# Substitutions in a nanobody against a CarD-like protein

The starting design was a nanobody (VHH) of 114 residues that could not be placed with confidence on its target, a CarD-like/TRCF RNAP-interacting domain-containing protein from Pseudoflavonifractor. All structures and binding effects described here were computed, not measured.

Target sequence: MFAVGDLIVYSETGVCRVEQVGAPPFDPKAKREYYTLSPLNSRETIYVPVDTQVFMRPILSRAAAEELISRLPEIQRAHVEGRDYRALAQQYREILETHRCEDLVQLIKLVYAKNQHKSRSGKKPSKVDQDYQRRSESLLHGELAAALEIPVESVPDYIHQRLQLKLEAEKNAG

Starting design: QVQLVESGGGLVQAEGSLRLSCLVSGDIFGIYILGWYRQAPGKQREFVARIDYKGSTDYADSVRGRFTISKDNSKKTLYLQMGSLQPEDTAVYYCRLISWVDYWGQGTQVTVSS

The two are predicted to dock like this:
């Protein structure tokens, strides 16, 4: 049961704030309670019954977000089979549907590796890879920004700073 | 796959100079840190120098003032200019890329004779 003010991950929408718990404005006599959700990445409003089967979880804690960032270089990229557009899209969608930040990192790393390979031969990224890169980066950066309480556009610089701290620690652990 | 290929190693006399190169295969976008590490026989690999995507550098105290790290983005190449070389600089030198990945090159031997 989420409370007003909570930040949650809602399905494939991403981070939302719980604005209200109660009867929705379109049915003020409803016996069934609803969450009123405001996505951080849009101006839309979402009404969902509190007993919905749609995926919902709290966002990462600040500590969990920091821990994920510190492990970023060690997280292995995702493994997918085949080159068929439909088969790739299905596998990418299954990764997104885990709703786990580590799985988002694994997908992003796979697409980065594919983009590097294609760039060496002068090829452009595929449409499916571009689409899922954009979607997974948006979800990951949005959640990290919320957990760290920083603007979403600051997430890349934040990650860079944390990686530098990790390398400094390696220097001293020698 | 990302590959890091070091070159420029060899035999050099003490007080000499040498420039190492590391060719980065493929484009690397966004956040990254490139570095040089070295490993002498029977010793652990140690940090030498690093440069990030913004051009900020850092050096181990043992090489500060003698070595210079730089990069040429158009050539996708990392450099280590080594001056005032001493026998204790003898090692295999490795290029390292840290971004969303952590890759190492195969290394290039630098030998400094007395």
């Amino acid at each position: 049961m989420f409370a007003v003010g909570d930040l949650i991950v809602y399905s494939e929408t991403g981070v939302c704030r719980v604005e209200q718990v109660g009867a929705p404005p379109f049915d003020p006599k409803a016996k069934r309670e609803y969450y009123t959700l405001s996505p951080l990445n849009s101006r839309e409003t979402i009404y969902v019954p509190v007993d919905t089967q749609v995926f919902m979880r709290p966002i990462l804690s600040r500590a969990a977000a920091e821990e994920l960032i510190s492990r970023l270089p060690e997280i292995q990229r995702a493994h997918v089979e085949g080159r068929d557009y439909r088969a790739l899209a299905q596998q990418y969608r299954e990764i997104l549907e885990t709703h786990r930040c580590e799985d988002l990192v694994q997908l992003i790393k796979l697409v980065y590796a594919k983009n590097q390979h294609k760039s060496r031969s002068g090829k452009k990224p595929s449409k499916v890879d571009q689409d899922y890169q954009r979607r997974s980066e948006s979800l990951l950066h949005g959640e990290l920004a919320a957990a760290l309480e920083i603007p979403v556009e600051s997430v890349p610089d934040y990650i860079h700073q944390r990686l530098q701290l990790k390398l400094e620690a390696e220097k001293n652990a020698g | 796959q990302v590959q890091l290929v070091e070159s420029g190693g060899g035999l050099v006399q003490a007080e000499g100079s040498l420039r190492l190169s590391c060719l980065v295969s493929g484009d690397i976008f966004g956040i990254y840190i490139l570095g040089w590490y070295r490993q002498a026989p029977g010793k652990q690999r140690e940090f030498v120098a690093r440069i990030d995507y913004k051009g900020s550098t850092d050096y181990a105290d043992s090489v500060r003032g003698r070595f210079t790290i730089s990069k040429d983005n158009s050539k996708k190449t990392l450099y280590l200019q080594m001056g005032s070389l001493q026998p204790e600089d003898t090692a295999v030198y490795y290029c390292r890329l840290i971004s969303w990945v952590d890759y190492w090159g195969q290394g290039t031997q630098v030998t400094v004779s007395s």

Numbering runs sequentially along each chain, without an antibody scheme. All substitutions were in the binder, and each mutant was built on and compared with the working design, the best so far.

## I to Q at position 31, I to R at position 33

Neither CDR1 isoleucine had an assignable contact. With these polar replacements present, the binder's hold was predicted to loosen. No reliable pose emerged to explain why.

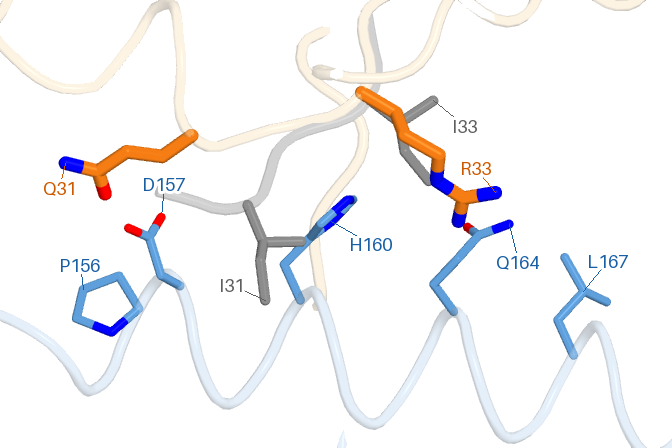
Binder I31Q and I33R near target D157, H160 and Q164, with the old binder overlaid on the new pose (old side chains gray, new orange, target blue). Here and below, any dashes link polar atoms that lie close in one sampled model; some don't hold up in repeat predictions, and the text doesn't count them.

## Y to F at position 32, D to Y at position 52

Binder Y32 in CDR1 and D52 in CDR2 had no known partners. The computed call was that binding went down. Placement remained uncertain, and so did the cause.

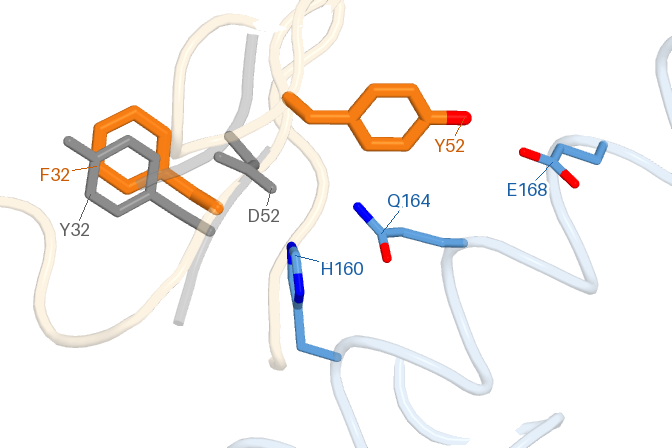
Binder D52Y and Y32F, with target H160, Q164 and E168.

## D to T at position 27, S to F at position 99, V to L at position 101

The old residues, one in CDR1 and two in CDR3, lacked defined contacts. Their replacement made for a worse predicted binder. The more hydrophobic CDR3 came with no settled pose to interpret.

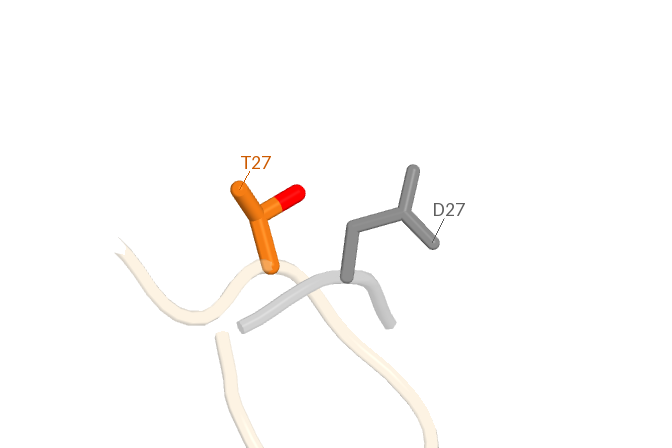
Binder D27T, with the old binder overlaid on the new pose and no target residue near enough to draw.

## R to Y at position 96, W to M at position 100

What these CDR3 residues touched was unknown. The pair was annotated as affinity-reducing in the prediction. Again no dependable structure offered a reason, and the starting design stayed in place.

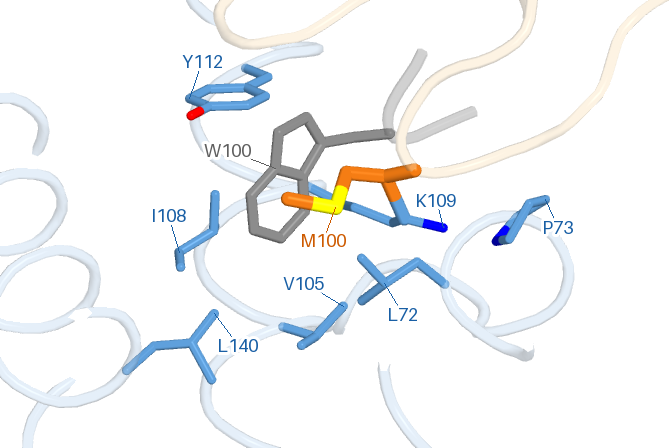
Binder W100M among target L72, V105, I108 and K109.

## F to Y at position 29, D to N at position 52, K to W at position 54

Binder F29 in CDR1 and D52 and K54 in CDR2 had no established contacts. Once all three were replaced, the predicted hold tightened greatly, and this mutant became the working design.

The nanobody now sat against the target's helices. Its Y29 lay against target I108, Y112 and E137, hydrogen-bonding to the glutamate. Binder N52 touched target H160 and hydrogen-bonded to Q164, while binder W54 covered target D157, H160 and Q161. The added hydroxyl, neutral amide and broad indole may each have helped, but their shares could not be separated.

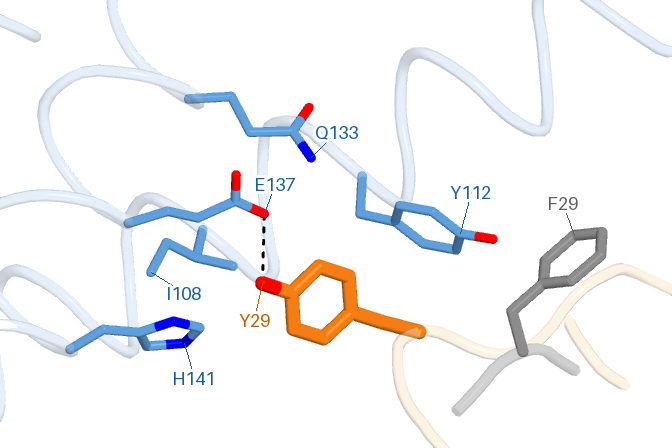
Binder F29Y near target I108, Y112 and E137, with the old binder overlaid on the new pose.

## Y to F at position 29, Y to F at position 53, S to P at position 99

Binder Y29 had bonded to target E137, Y53 had met target H160 through packing and a backbone hydrogen bond, and S99 had grazed target P73 and L163. Predicted binding was sharply down. The pose became uncertain, perhaps because a hydroxyl was missed or proline constrained CDR3.

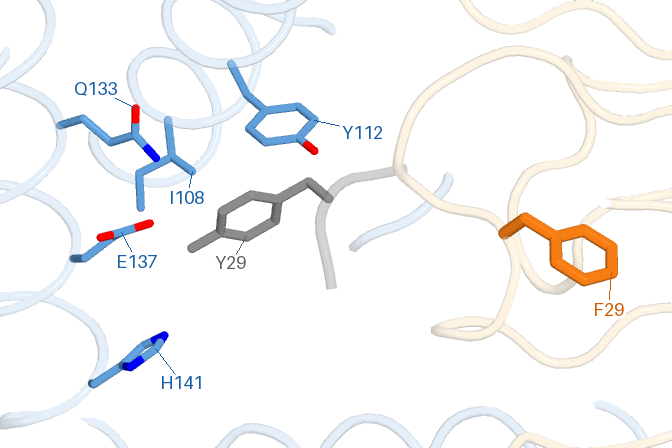
Binder Y29F overlaid on the earlier pose, near target I108, Y112 and E137.

## D to Y at position 27, Y to F at position 53, D to N at position 58

Binder D27 and Y53 had made backbone hydrogen bonds to target Q116 and H160, respectively. Binder D58 had formed a salt bridge with target K171, close to the like-charged E168. These substitutions made for a far worse binder in the model. No secure pose remained, so the forfeited salt bridge was only one possible cause.

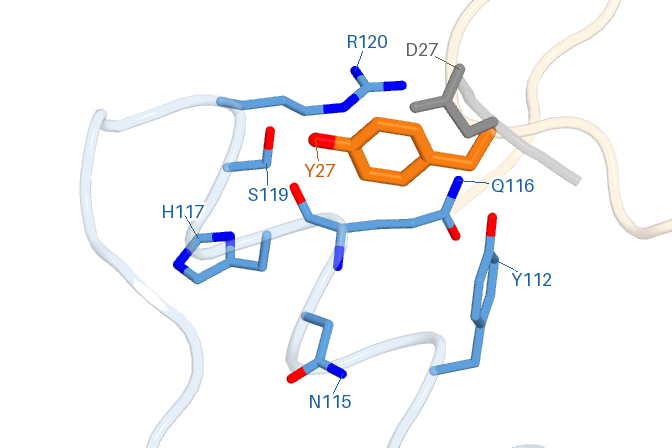
Binder D27Y overlaid on the earlier pose, near target Y112, Q116 and R120.

## Y to F at position 29, I to R at position 31, W to F at position 100

Binder Y29 had bonded to target E137, and I31 had touched target H160. Binder W100 had nestled among target L72, V105, I108, K109 and L140. The computed annotation was strongly affinity-reducing.

Binder R31 gained a salt bridge to target D157, and F100 kept the tryptophan's partners. However, F29 lost the hydrogen bond and its contact with target I108, D27 lost target Q116, and I33 lost target L163. These losses, perhaps with poorer filling by the smaller ring at 100, plausibly outweighed the new charge pair.

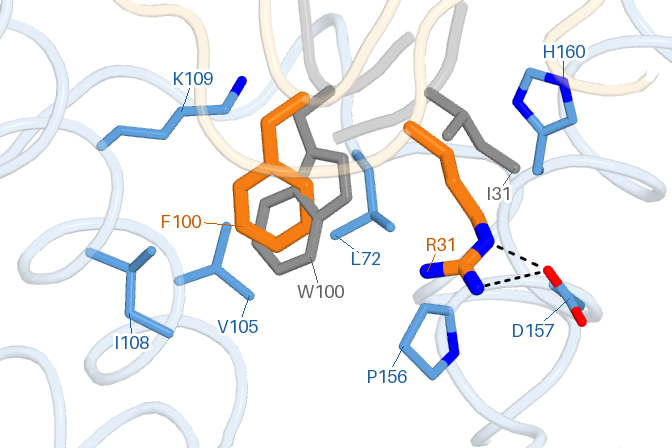
Binder W100F and I31R, with target L72, V105, K109 and D157.

## I to R at position 31, S to E at position 56

Binder I31 had rested on target H160, while S56 in CDR2 had no steady partner. With this pair present, the hold was predicted to tighten, and both substitutions entered the working design.

Binder R31 lay along target P156 and H160 and formed a salt bridge with D157. Because binder E56 only brushed target Q164, arginine's reach and charge seemed the likelier explanation, although neither change was tested alone.

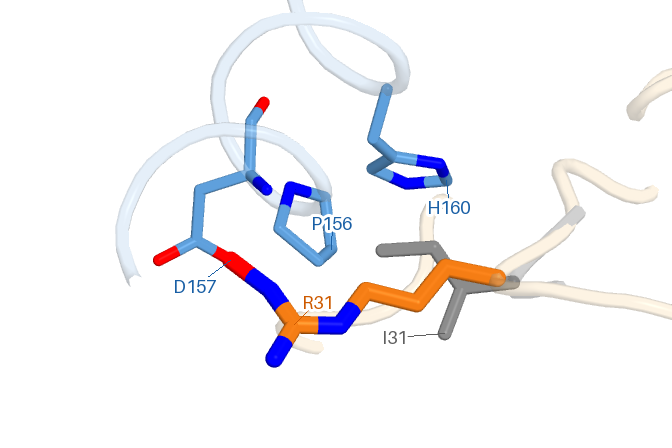
Binder I31R beside target P156, D157 and H160.

## Y to R at position 29, I to L at position 33

Binder Y29 had engaged target I108, Y112 and E137, and I33 had fitted against target H160, L163, Q164 and L167. The call was a steep fall in predicted binding.

Binder R29 kept only target Y112, forming no salt bridge with E137, and binder L33 lost target L163. Binder I28 also lost its backbone bond to target Y112. Shape seemed to matter beyond charge or hydrophobicity.

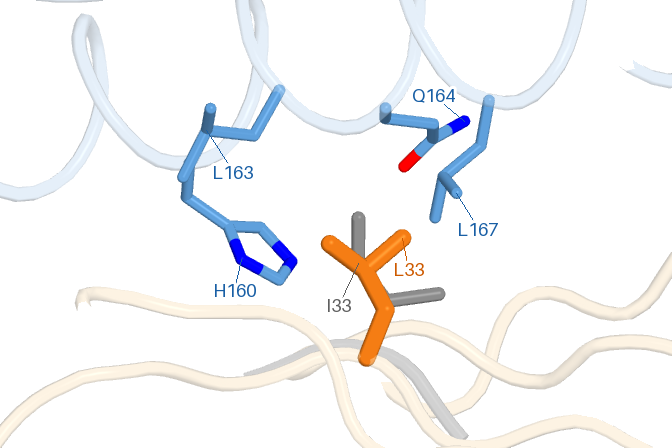
Binder I33L beside target H160, L163, Q164 and L167.

## R to S at position 50, N to L at position 52

Binder R50 had leaned on target L167, and N52 had touched target H160 and bonded to Q164. The exchange made for a much poorer predicted binder. It could not be placed reliably, possibly because serine lacked the reach and leucine the hydrogen-bonding amide.

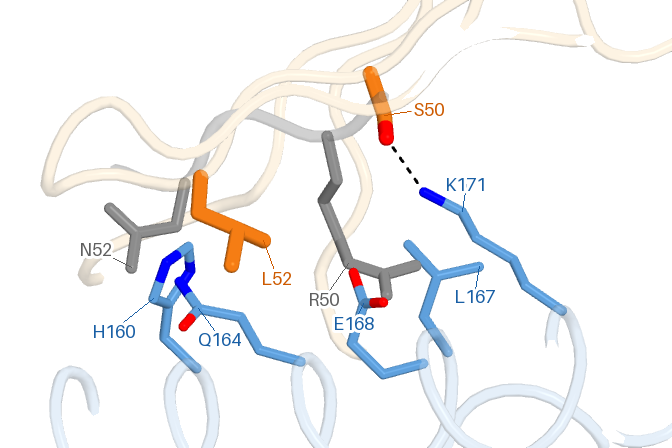
Binder N52L and R50S, with target H160, Q164 and L167.

## I to Q at position 33, N to Y at position 52, W to Q at position 100

Binder I33 and N52 had shared target H160 and Q164, while W100 had occupied the hydrophobic patch around target V105. The set was annotated as strongly reducing modelled affinity. No trustworthy pose survived, and polar glutamines probably suited the two nonpolar sites poorly.

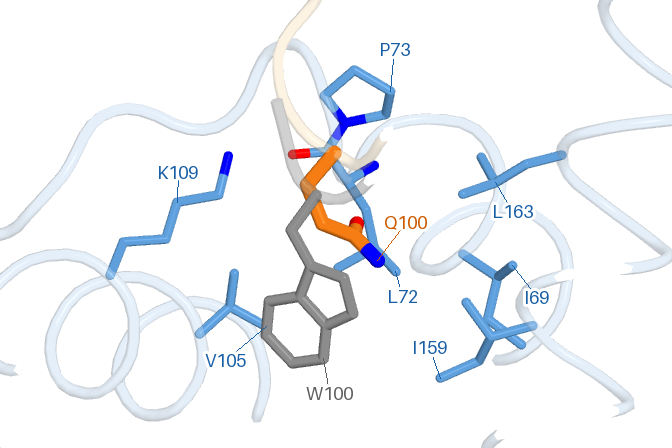
Binder W100Q overlaid on the earlier pose, near target L72, V105 and K109.

## I to L at position 98, V to F at position 101

In CDR3, I98 had contacted target L167, and V101 had only skimmed target P73. Given both substitutions, the hold was expected to tighten, and the mutant became the working design.

Binder L98 spanned target P73 and L167, and F101 lay against target K109 and Y112. The backbone bond to target Y112 passed from binder I28 to D27. Broader nonpolar coverage was the likely benefit.

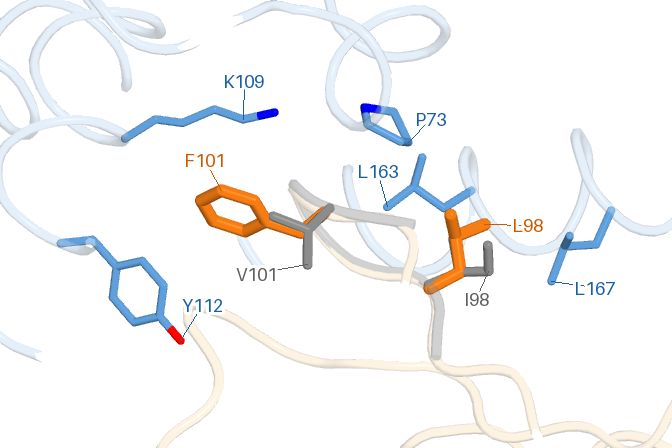
Binder I98L and V101F, with target P73, K109, Y112 and L167.

## D to N at position 27, Y to F at position 29, R to W at position 96

Binder D27 had made backbone bonds to target Y112 and Q116, Y29 had bonded to target E137, and R96 had paired with target E170. Computed binding went far down. The pose was unresolved, though removing both a hydroxyl and a salt-bridging charge offered a plausible reason.

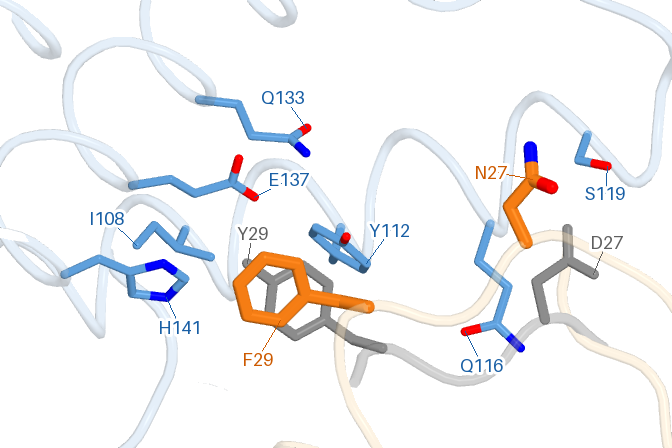
Binder Y29F and D27N, with target Y112, Q116 and E137.

## Y to F at position 29, S to T at position 99, F to G at position 101

Binder Y29 had bonded to target E137, S99 had grazed target P73 and L163, and F101 had covered target K109 and Y112. The combination made for a worse predicted binder.

Binder F29 kept its packing without the hydrogen bond, T99 stayed marginal, and G101 scarcely reached target P73. Gains elsewhere, including a salt bridge from binder R50 to target E168, apparently did not repay the lost hydroxyl and ring.

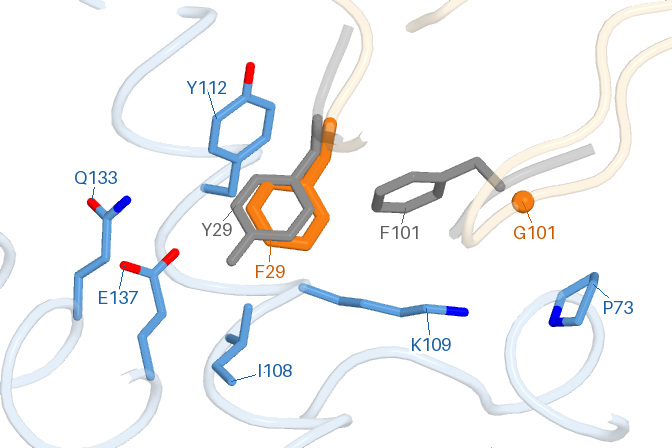
Binder Y29F and F101G, with target K109, Y112 and E137.

## R to W at position 31, W to M at position 100

Binder R31 had paired with target D157, and W100 had reached across the hydrophobic patch to target L140. The prediction marked this mutant as strongly affinity-reducing.

Binder W31 touched target P156, D157 and H160 without a salt bridge, and M100 no longer reached target L140. Lost charge pairing and a smaller anchor may both have contributed.

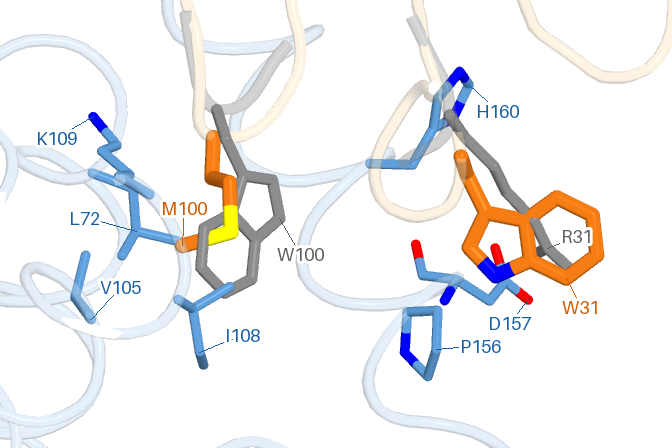
Binder W100M and R31W, with target L72, V105, K109 and D157.

## The final design and what the target favors

The best design, predicted to bind far better than the start, carried the new residues Y29, R31, N52, W54, E56, L98 and F101. Its interface was modelled with confidence.

Final design: QVQLVESGGGLVQAEGSLRLSCLVSGDIYGRYILGWYRQAPGKQREFVARINYWGETDYADSVRGRFTISKDNSKKTLYLQMGSLQPEDTAVYYCRLLSWFDYWGQGTQVTVSS

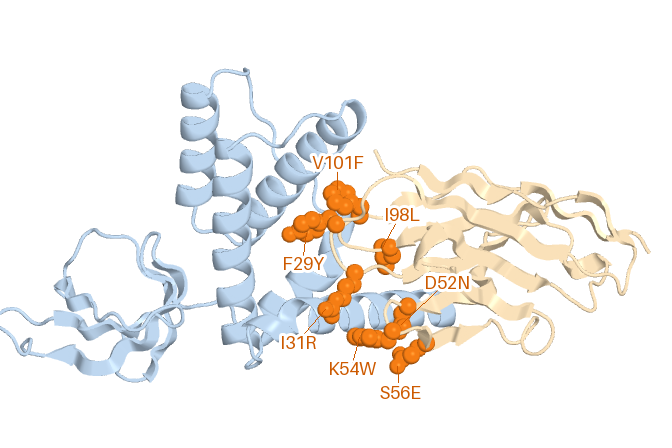
The final complex, with the target pale blue, the binder pale orange and side chains differing from the start as orange spheres.

The predictions favored aromatic side chains over the target surface around I108, K109 and Y112: tryptophan at binder position 100, phenylalanine at 101, and tyrosine at 29, whose hydroxyl could reach target E137. Along the target helix from P156 to K171, they favored arginine at binder position 31 opposite target D157, isoleucine at 33, asparagine at 52, tryptophan at 54 and leucine at 98. Binder D58 and R96 supplied complementary charges for target K171 and E170.

They disfavored mutants that removed the hydroxyl at 29 or 53, shrank the side chain at 100 or 101, replaced isoleucine at 33, or gave up a salt bridge. Since substitutions always came in groups, each positional preference remained an inference.